Biochemist: The target is a helicase associated domain-containing protein from Streptomycetaceae: MERARRRERARSSQWTTTWASNLAAARQYAERGGHLDVPRSHVETIDGTAHTLGIFIANQRARRAGLAPERVAELTALGMRWG

The starting antibody Fv, numbered sequentially along each chain, is: VH: QVQLQESGPGLVKPSQTLSLTCTVSAYFTTDIYQDNWIRQHPGKGLEWIGYISSSGSTNYNPSLKSRVTISRDTSKNQFSLKLSSVTAADTAVYYCARLELSKSTLSWGQGTTLTVSS VL: DIQMTQSPSSLSASVGDRVTITCRASQNIGSVLAWYQQKPGKVPKPLIYSADYLQSGVPSRFSGSGSGTDFTLTISSLQPEDVATYFCHQRFGGRGTFGAGTKLELK

The predicted pose of the binder on its target:
């Protein structure tokens, strides 16, 4: 129980770092345009750092079945179209 | 369910500043949204005026930008439109509308008619 | 800014007819287009979002298609209650613009 919870927290922290960065780029795009229908070639810049947002969004849409429910919910809240 | 209601004077004289307020009634979520002002001239189509986002960023129709200010009072769950130097051409029904990003379409208020007349 | 050219400006059709209304964007907007229905004296009602997704509660006779610059709203079998003005709305660039509208009347 203790070891499993520690691994889960560690995995969650790693996901949050990588996922949080991609989600922040998605949020910035969506706040500007009101949608997440991002062209595949689109790069979104946050504080001088480039994110290949179009590829990120396409990958999540293609891998929808494998996404954790909370990640589906986070992208859906930003206007992600899943179908 | 988000509900929006416009309020304002109904009649404004030329050269004055129109001031409209939209009161938003609903349970807030952590959703991201844009609060818009849109108008419809008599017998004509819809014209987007501008928005203020949930983060406070504004964006305005370039043809109106020099005369438009949109602001928010979060303590009252309100956002407002000021349109300066009005003329008869500004006579329209004015709508407030919220875009919740998760829904991808606008939720509209009932609209309020503004007439510019001497 | 992105100009939306909507056609026709008006049309008349009979109950049961297939009706099509088009919008053309002045630049590629992907699929970032919605369709609204406005009945006289009423506020606009959403029909279609993201070009081809049917809004909840909207009858299945309504459909949308297109991407890039050319978009179509279709009513497969016109009903009397579909008499309204229809508008497209783009939001690609953050500065949303509307088409001029199509007034649909019964013959």
């Amino acid at each position: 129980m203790e070891r499993a919870r520690r691994r889960e927290r560690a995995r969650s922290s790693q996901w949050t770092t990588t996922w949080a960065s991609n989600l922040a780029a998605a949020r910035q795009y969506a706040e500007r345009g009101g949608h997440l229908d991002v062209p595949r070639s689109h790069v979104e810049t946050i504080d001088g750092t480039a994110h290949t947002l179009g590829i990120f969004i396409a990958n999540q849409r293609a891998r929808r079945a494998g996404l954790a429910p909370e990640r589906v919910a986070e992208l859906t809240a930003l206007g992600m179209r899943w179908g | 369910q988000v509900q929006l209601q416009e309020s304002g004077p109904g009649l404004v004289k030329p050269s004055q500043t129109l001031s409209l307020t939209c009161t938003v009634s609903a349970y807030f979520t952590t959703d991201i949204y844009q609060d818009n002002w849109i108008r419809q001239h008599p017998g004509k189509g819809l014209e987007w005026i501008g928005y203020i986002s949930s983060s406070g960023s504004t964006n305005y129709n370039p043809s109106l930008k020099s005369r438009v200010t949109i602001s928010r009072d979060t303590s009252k769950n309100q956002f407002s439109l000021k349109l300066s130097s009005v003329t008869a051409a500004d006579t329209a029904v004015y709508y407030c509308a919220r875009l919740e990003l998760s829904k991808s379409t606008l939720s509209w208020g009932q609209g309020t008619t503004l007439t510019v007349s001497s | 800014d992105i100009q939306m050219t909507q056609s026709p400006s008006s049309l008349s059709a009979s109950v049961g007819d297939r009706v099509t209304i088009t919008c053309r964007a002045s630049q590629n907007i992907g699929s970032v287009l919605a369709w609204y229905q406005q009945k006289p004296g009423k506020v606009p009602k959403p029909l279609i979002y993201s070009a081809d997704y049917l809004q909840s509660g909207v009858p299945s006779r309504f459909s949308g298609s297109g991407s890039g610059t050319d978009f179509t709203l279709t009513i497969s079998s016109l009903q009397p209650e579909d008499v309204a003005t229809y508008f497209c709305h783009q939001r690609f660039g953050g500065r949303g613009t509307f088409g001029a509208g199509t007034k649909l009347e019964l013959k």

Structural biologist: Every structure and effect here comes from computing and comparing predicted interfaces, not from measurement.

Biochemist: Which direction does binding move with light S50R?

Structural biologist: Nowhere; predicted binding stays about flat. The starting antibody has no reliable placement on the target. Light R50, in CDR-L2, lies against target D37, R61 and R81 and hydrogen-bonds to the backbone of R81 and G83, but repulsion from R61 may offset that. The starting sequence remains our template.

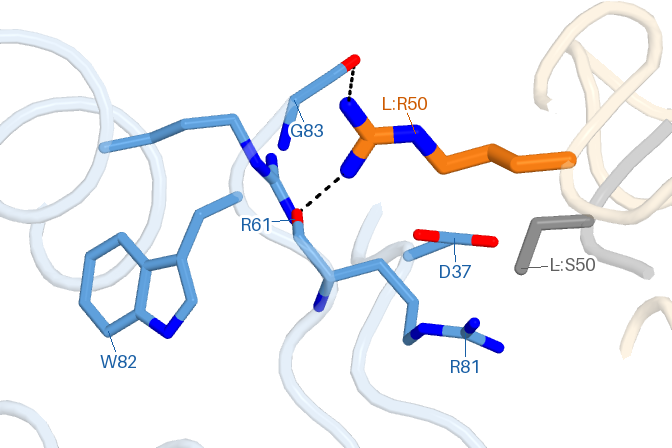
Light S50R, with the old side chain gray, the new one orange, and target D37, R61, R81, W82 and G83 blue. In every panel, a dashed line is a polar contact in that particular model; the description keeps to bonds found in a majority of the models.

Biochemist: Does the heavy S55R design bind more tightly than the template?

Structural biologist: No, modelled binding is essentially unchanged. Neither version of CDR-H2 gives a dependable pose, so there are no contacts to interpret, and serine stays.

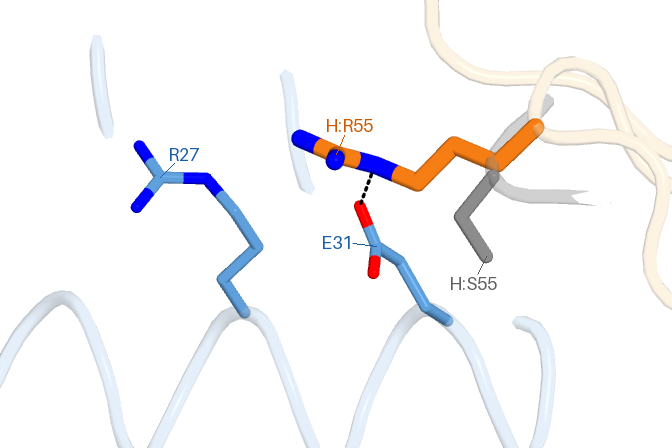
Heavy S55R with target R27 and E31.

Biochemist: What's the verdict on heavy L99D/light F92Y?

Structural biologist: Unfavourable, with weaker predicted binding. The pair adds a charge to CDR-H3 and a hydroxyl to CDR-L3, but the placement remains uncertain, so contacts cannot explain the decline.

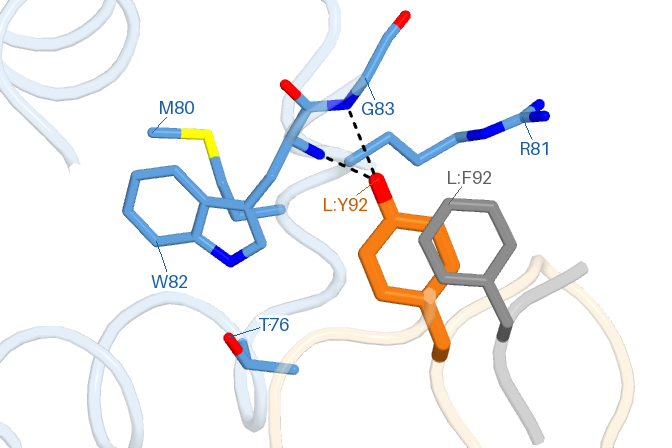
Light F92Y, with the old binder laid onto the new pose, beside target T76, M80, R81, W82 and G83.

Biochemist: Which way does binding go with heavy I32Y?

Structural biologist: Upward, in the prediction, and this becomes the template. The complex now has a well-defined pose. Heavy Y32, in CDR-H1, hydrogen-bonds to target R27 and rests against R27, A77 and L78, all in helices. Tyrosine plausibly suits this patch because its ring covers nonpolar surface while its hydroxyl offers a polar partner, which isoleucine lacks.

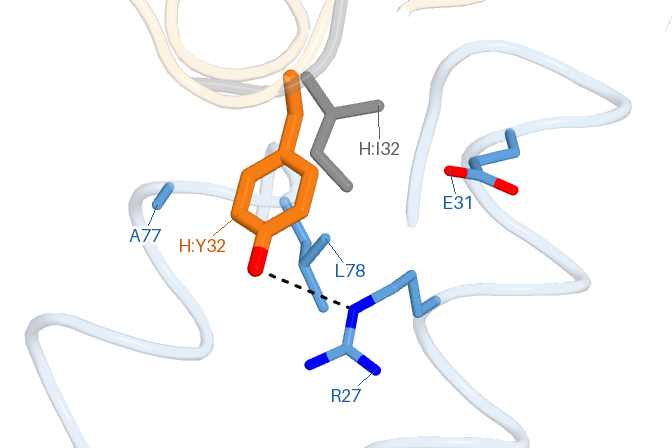
Heavy I32Y with target R27, E31, A77 and L78.

Biochemist: Does heavy Q34H/light R91H bind more tightly than the template?

Structural biologist: No, computed binding is about the same, so neither is kept. Heavy H34 retains glutamine's hydrogen bond to the target backbone at E31 but loses the one at R32. Light H91 retains arginine's bond to target G34 but loses those to G33 and H35. Gains elsewhere, including backbone bonds from light S31 and F92 to target D37 and H35, may compensate.

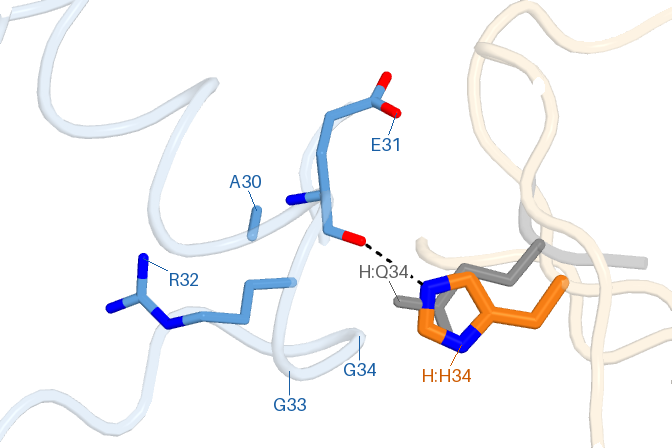
Heavy Q34H with target A30 through G34.

Biochemist: What's the verdict on heavy Q34R/S102P?

Structural biologist: Unfavourable: binding is expected to weaken. In the template, heavy Q34 bonds to the backbone of target E31 and R32, and heavy S102 sits against target A77. With both replaced, the pose becomes unreliable. Arginine might crowd the site, or proline might distort CDR-H3.

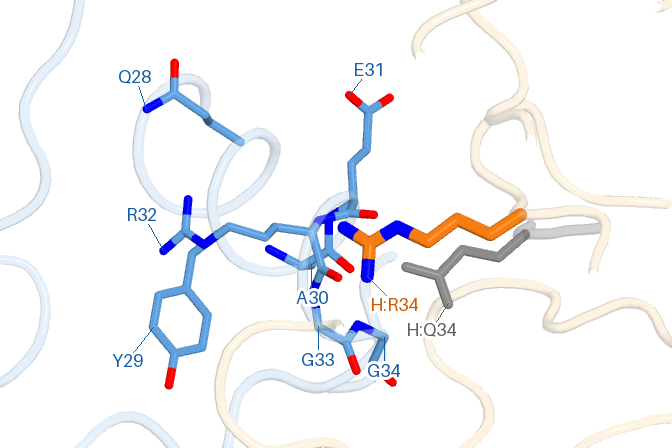
Heavy Q34R, laid onto the earlier design's pose, with target Q28 through G34.

Biochemist: Which direction does binding move with light G30R?

Structural biologist: Upward, as modelled. Glycine in CDR-L1 makes no consistent contact, whereas arginine reaches a target loop, forming a salt bridge with D37, bonding to its backbone and lying against D37 and P39. Reach and complementary charge probably both help. Heavy L101 also gains a backbone bond to target G79. The template now carries light R30.

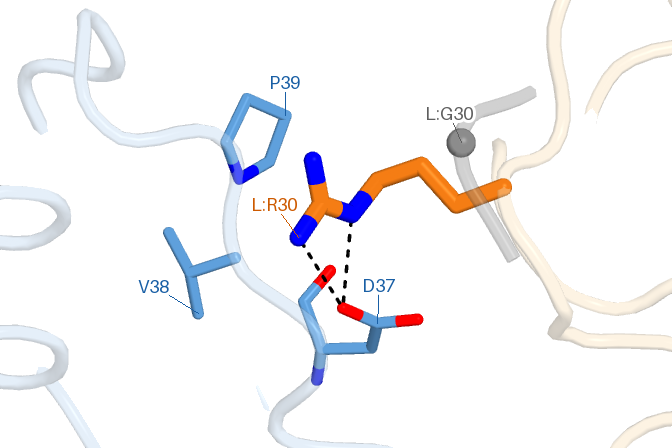
Light G30R with target D37, V38 and P39.

Biochemist: Does heavy Y32D bind more tightly than that template?

Structural biologist: No; predicted binding is far weaker. Tyrosine covers target R27, A77 and L78, while aspartate leaves no trustworthy pose. An acid might seem a natural partner for target R27, but it apparently cannot replace the ring's packing.

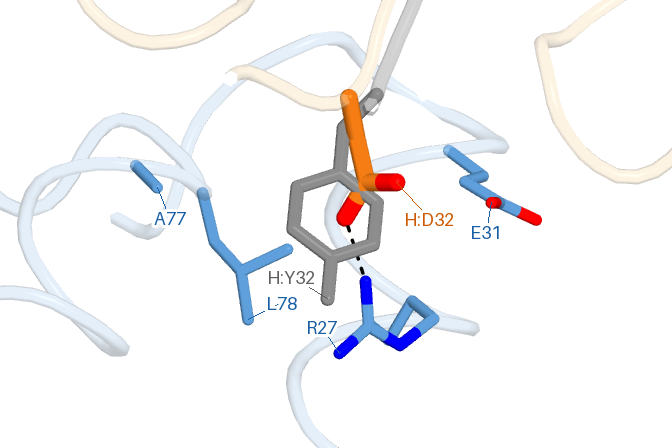
Heavy Y32D with target R27, E31, A77 and L78.

Biochemist: What's the verdict on heavy S104Q/light F92Y?

Structural biologist: Favourable: predicted binding improves greatly, and both join the template. Heavy S104 has no lasting contact, but the longer glutamine bonds to the backbone of target G34 and lies against H35 and G79. Light Y92 stays against target H35, though without phenylalanine's backbone bond there or its contact with P39. Heavy S53 and S55 also lose hold of target E31. The new contacts suggest glutamine matters, but neither substitution is tested alone.

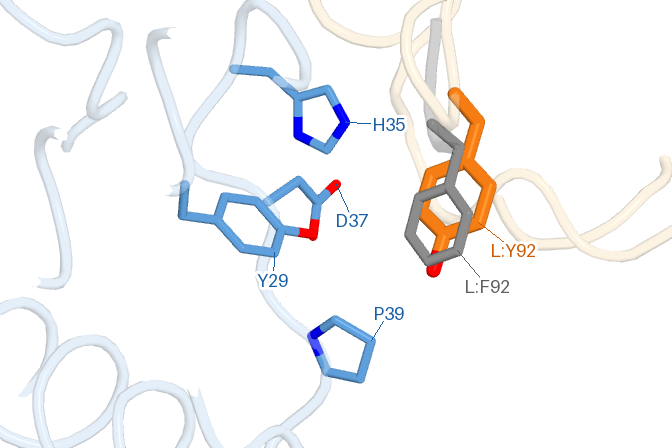
Light F92Y with target Y29, H35, D37 and P39.

Biochemist: Where does binding go with light R30P/G94R?

Structural biologist: Downward, by the prediction. Proline still meets target D37, but the salt bridge, backbone bond and P39 contact disappear, as does light S31's bond to D37. Light R94 only grazes target R32, much as glycine grazes G33. The loosened hold on D37 is a likely cause, though the pair leaves that open.

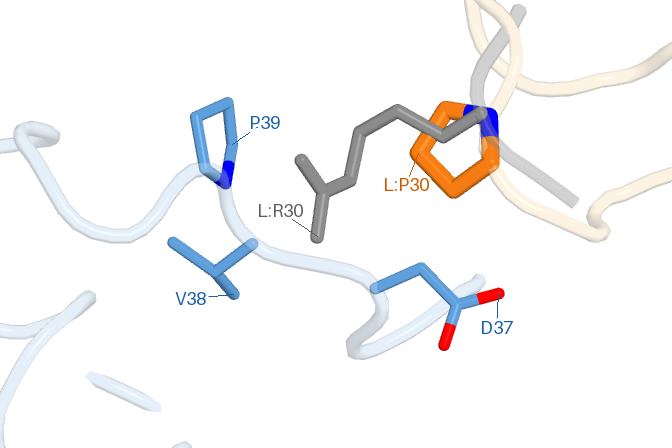
Light R30P with target D37, V38 and P39.

Biochemist: Is heavy L99F/S102V a tighter binder than the template?

Structural biologist: No; modelled binding is weaker. Phenylalanine presses on target G34, which leucine only brushes, and valine adds target T76 to serine's contact with A77. However, light R91 loses its bond to the target G34 backbone. Extra bulk in CDR-H3 may cost a polar contact worth more than the added packing.

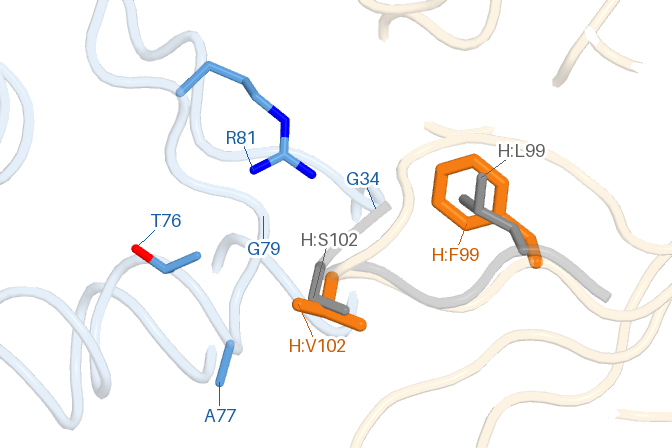
Heavy L99F/S102V with target G34, T76, A77, G79 and R81.

Biochemist: What's the verdict on heavy Y51R/light Y53D?

Structural biologist: Neutral. Computed binding hardly changes, and the template stands. Heavy Y51's bond to the backbone of target R32 gives way to a glancing contact. Light D53 forms a salt bridge with target R81, replacing tyrosine's packing there and its bond to the G83 backbone. The charge pair may roughly repay those losses.

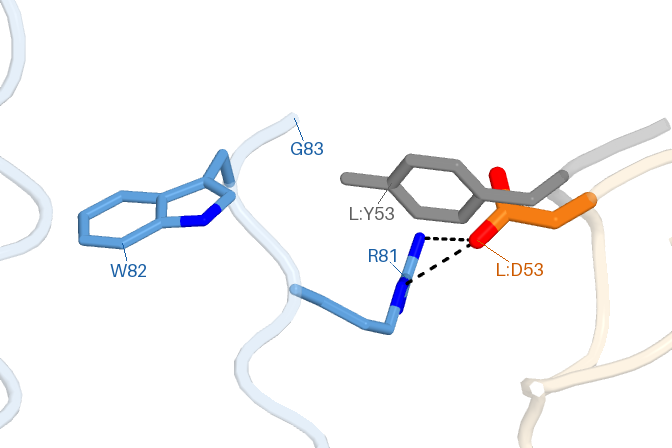
Light Y53D with target R81, W82 and G83.

Biochemist: Which direction does binding move with heavy Q34M/L101I?

Structural biologist: Downward, as predicted. Methionine sits against target E31, R32 and G33, which glutamine now only skims, and isoleucine adds target E31 to leucine's contacts with A30, G34 and L78. Heavy S54 and S55 also gain bonds to target E31. Yet heavy Y32 loses its bond to target R27 and its E31 contact, and heavy Q104 leaves target G79. Those losses may outweigh the gains.

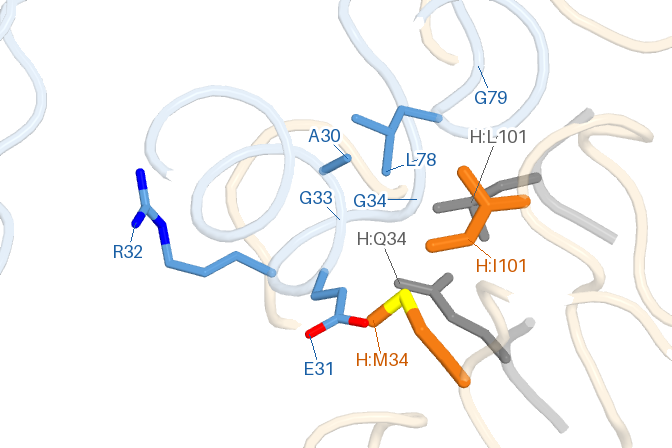
Heavy Q34M/L101I with target A30 through G34, L78 and G79.

Biochemist: Does heavy L99R/light R91K hold the target more tightly than the template?

Structural biologist: No; binding is predicted to be far weaker. Heavy R99 bonds to the target G34 backbone, which leucine hardly reaches, while light K91 bonds to target G33 instead of G34. Heavy Q104 again leaves target G79. These modest shifts don't explain so large a drop, although placing another positive charge at this loop could be costly.

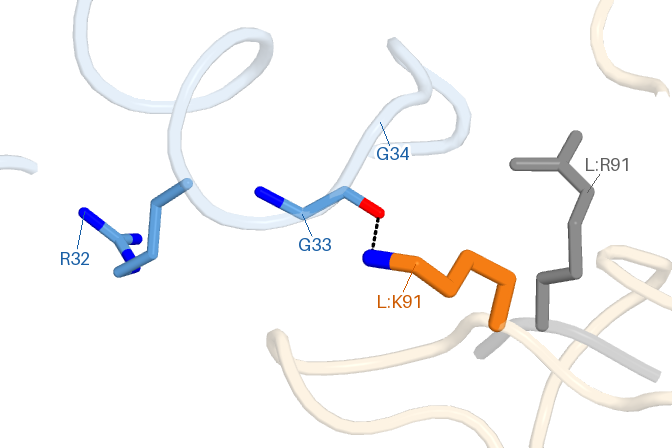
Light R91K with target R32, G33 and G34.

Biochemist: What's the verdict on heavy L101Y/light R91E?

Structural biologist: Unfavourable, with much weaker computed binding. Tyrosine meets the same target residues as leucine, A30, G34 and L78, but glutamate loses arginine's bond to the G34 backbone. Unlike arginine, a carboxylate cannot donate a hydrogen bond. CDR-H2 gains bonds to target E31, while heavy Y32, S102 and Q104 lose packing against target E31, A77 and H35, respectively. Either the charge reversal or the larger ring could be responsible.

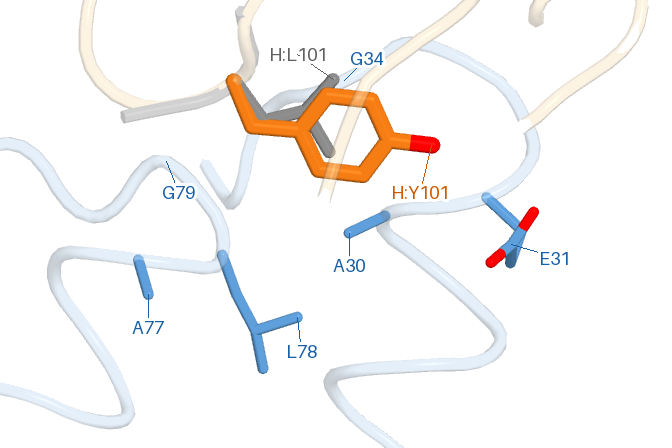
Heavy L101Y with target A30, E31, G34, A77, L78 and G79.

Biochemist: Which way does binding move with heavy Y32R?

Structural biologist: Downward, in the model. Arginine forms a salt bridge with target E31, but puts positive charge beside R27 and gives up tyrosine's hydrogen bond there, along with its packing against A77 and L78. Since isoleucine and aspartate also fare worse, this patch seems to prefer a neutral aromatic with a polar tip.

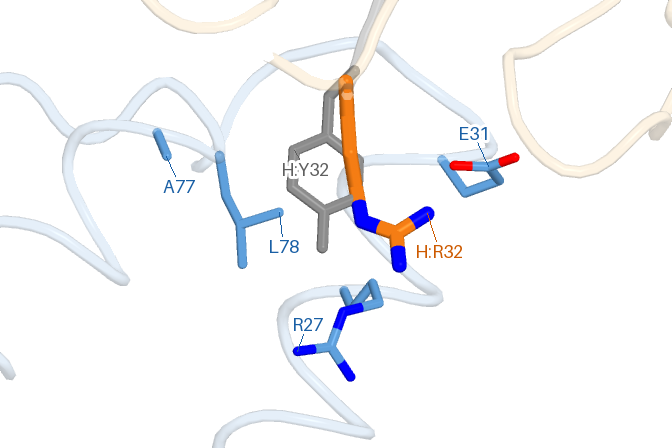
Heavy Y32R with target R27, E31, A77 and L78.

Biochemist: Does light G93A bind more tightly than the template?

Structural biologist: No, expected binding is essentially unchanged. This CDR-L3 glycine only brushes target H35, and alanine makes no persistent contact, so the methyl appears to add nothing. Glycine stays.

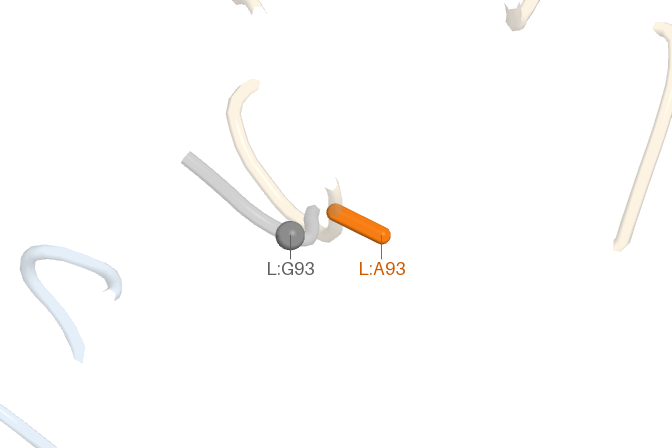
Light G93A, with no target residue near enough to be drawn.

Biochemist: Which design is best overall?

Structural biologist: The one carrying heavy I32Y/S104Q and light G30R/F92Y. It has a confidently modelled interface and far better predicted binding than the start: VH: QVQLQESGPGLVKPSQTLSLTCTVSAYFTTDYYQDNWIRQHPGKGLEWIGYISSSGSTNYNPSLKSRVTISRDTSKNQFSLKLSSVTAADTAVYYCARLELSKQTLSWGQGTTLTVSS VL: DIQMTQSPSSLSASVGDRVTITCRASQNIRSVLAWYQQKPGKVPKPLIYSADYLQSGVPSRFSGSGSGTDFTLTISSLQPEDVATYFCHQRYGGRGTFGAGTKLELK

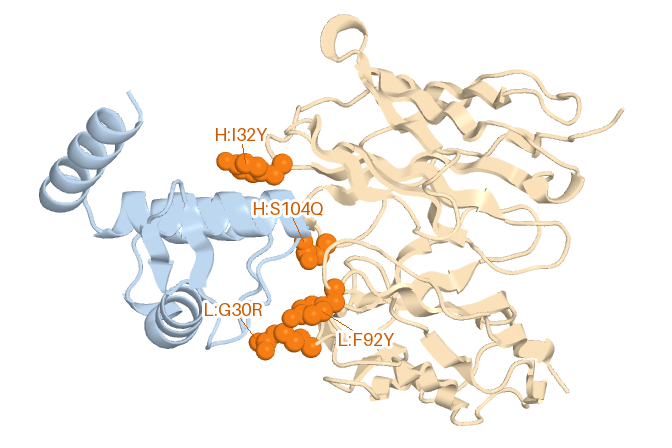
The whole final complex, with the target pale blue, the binder pale orange and the side chains that differ from the start as orange spheres.

Biochemist: What does this target want from a binder?

Structural biologist: Against the target's helices, the predictions favour uncharged packing: tyrosine at heavy 32 over target R27, E31, A77 and L78, leucine at heavy 101 against target A30 and L78, and a small serine at heavy 102 beside target A77.

Along the loops, they favour long polar side chains. Light R30 pairs with target D37, while heavy Q104 and light R91 bond to the target G34 backbone, and light Y92 and V32 cover target H35. At target R81, light D52 supplies an opposite charge and light Y53 a ring. The evidence is cleanest for heavy Y32 and light R30, whose effects are isolated.

The predictions argue against either charge at heavy 32 and against giving up the salt bridge to target D37. Designs that add charge or bulk at heavy 99, replace heavy L101, or break the bond from light 91 to target G34 also fare worse, though all involve paired substitutions. Extra contacts with target E31 do not appear to make up for disturbing these anchors.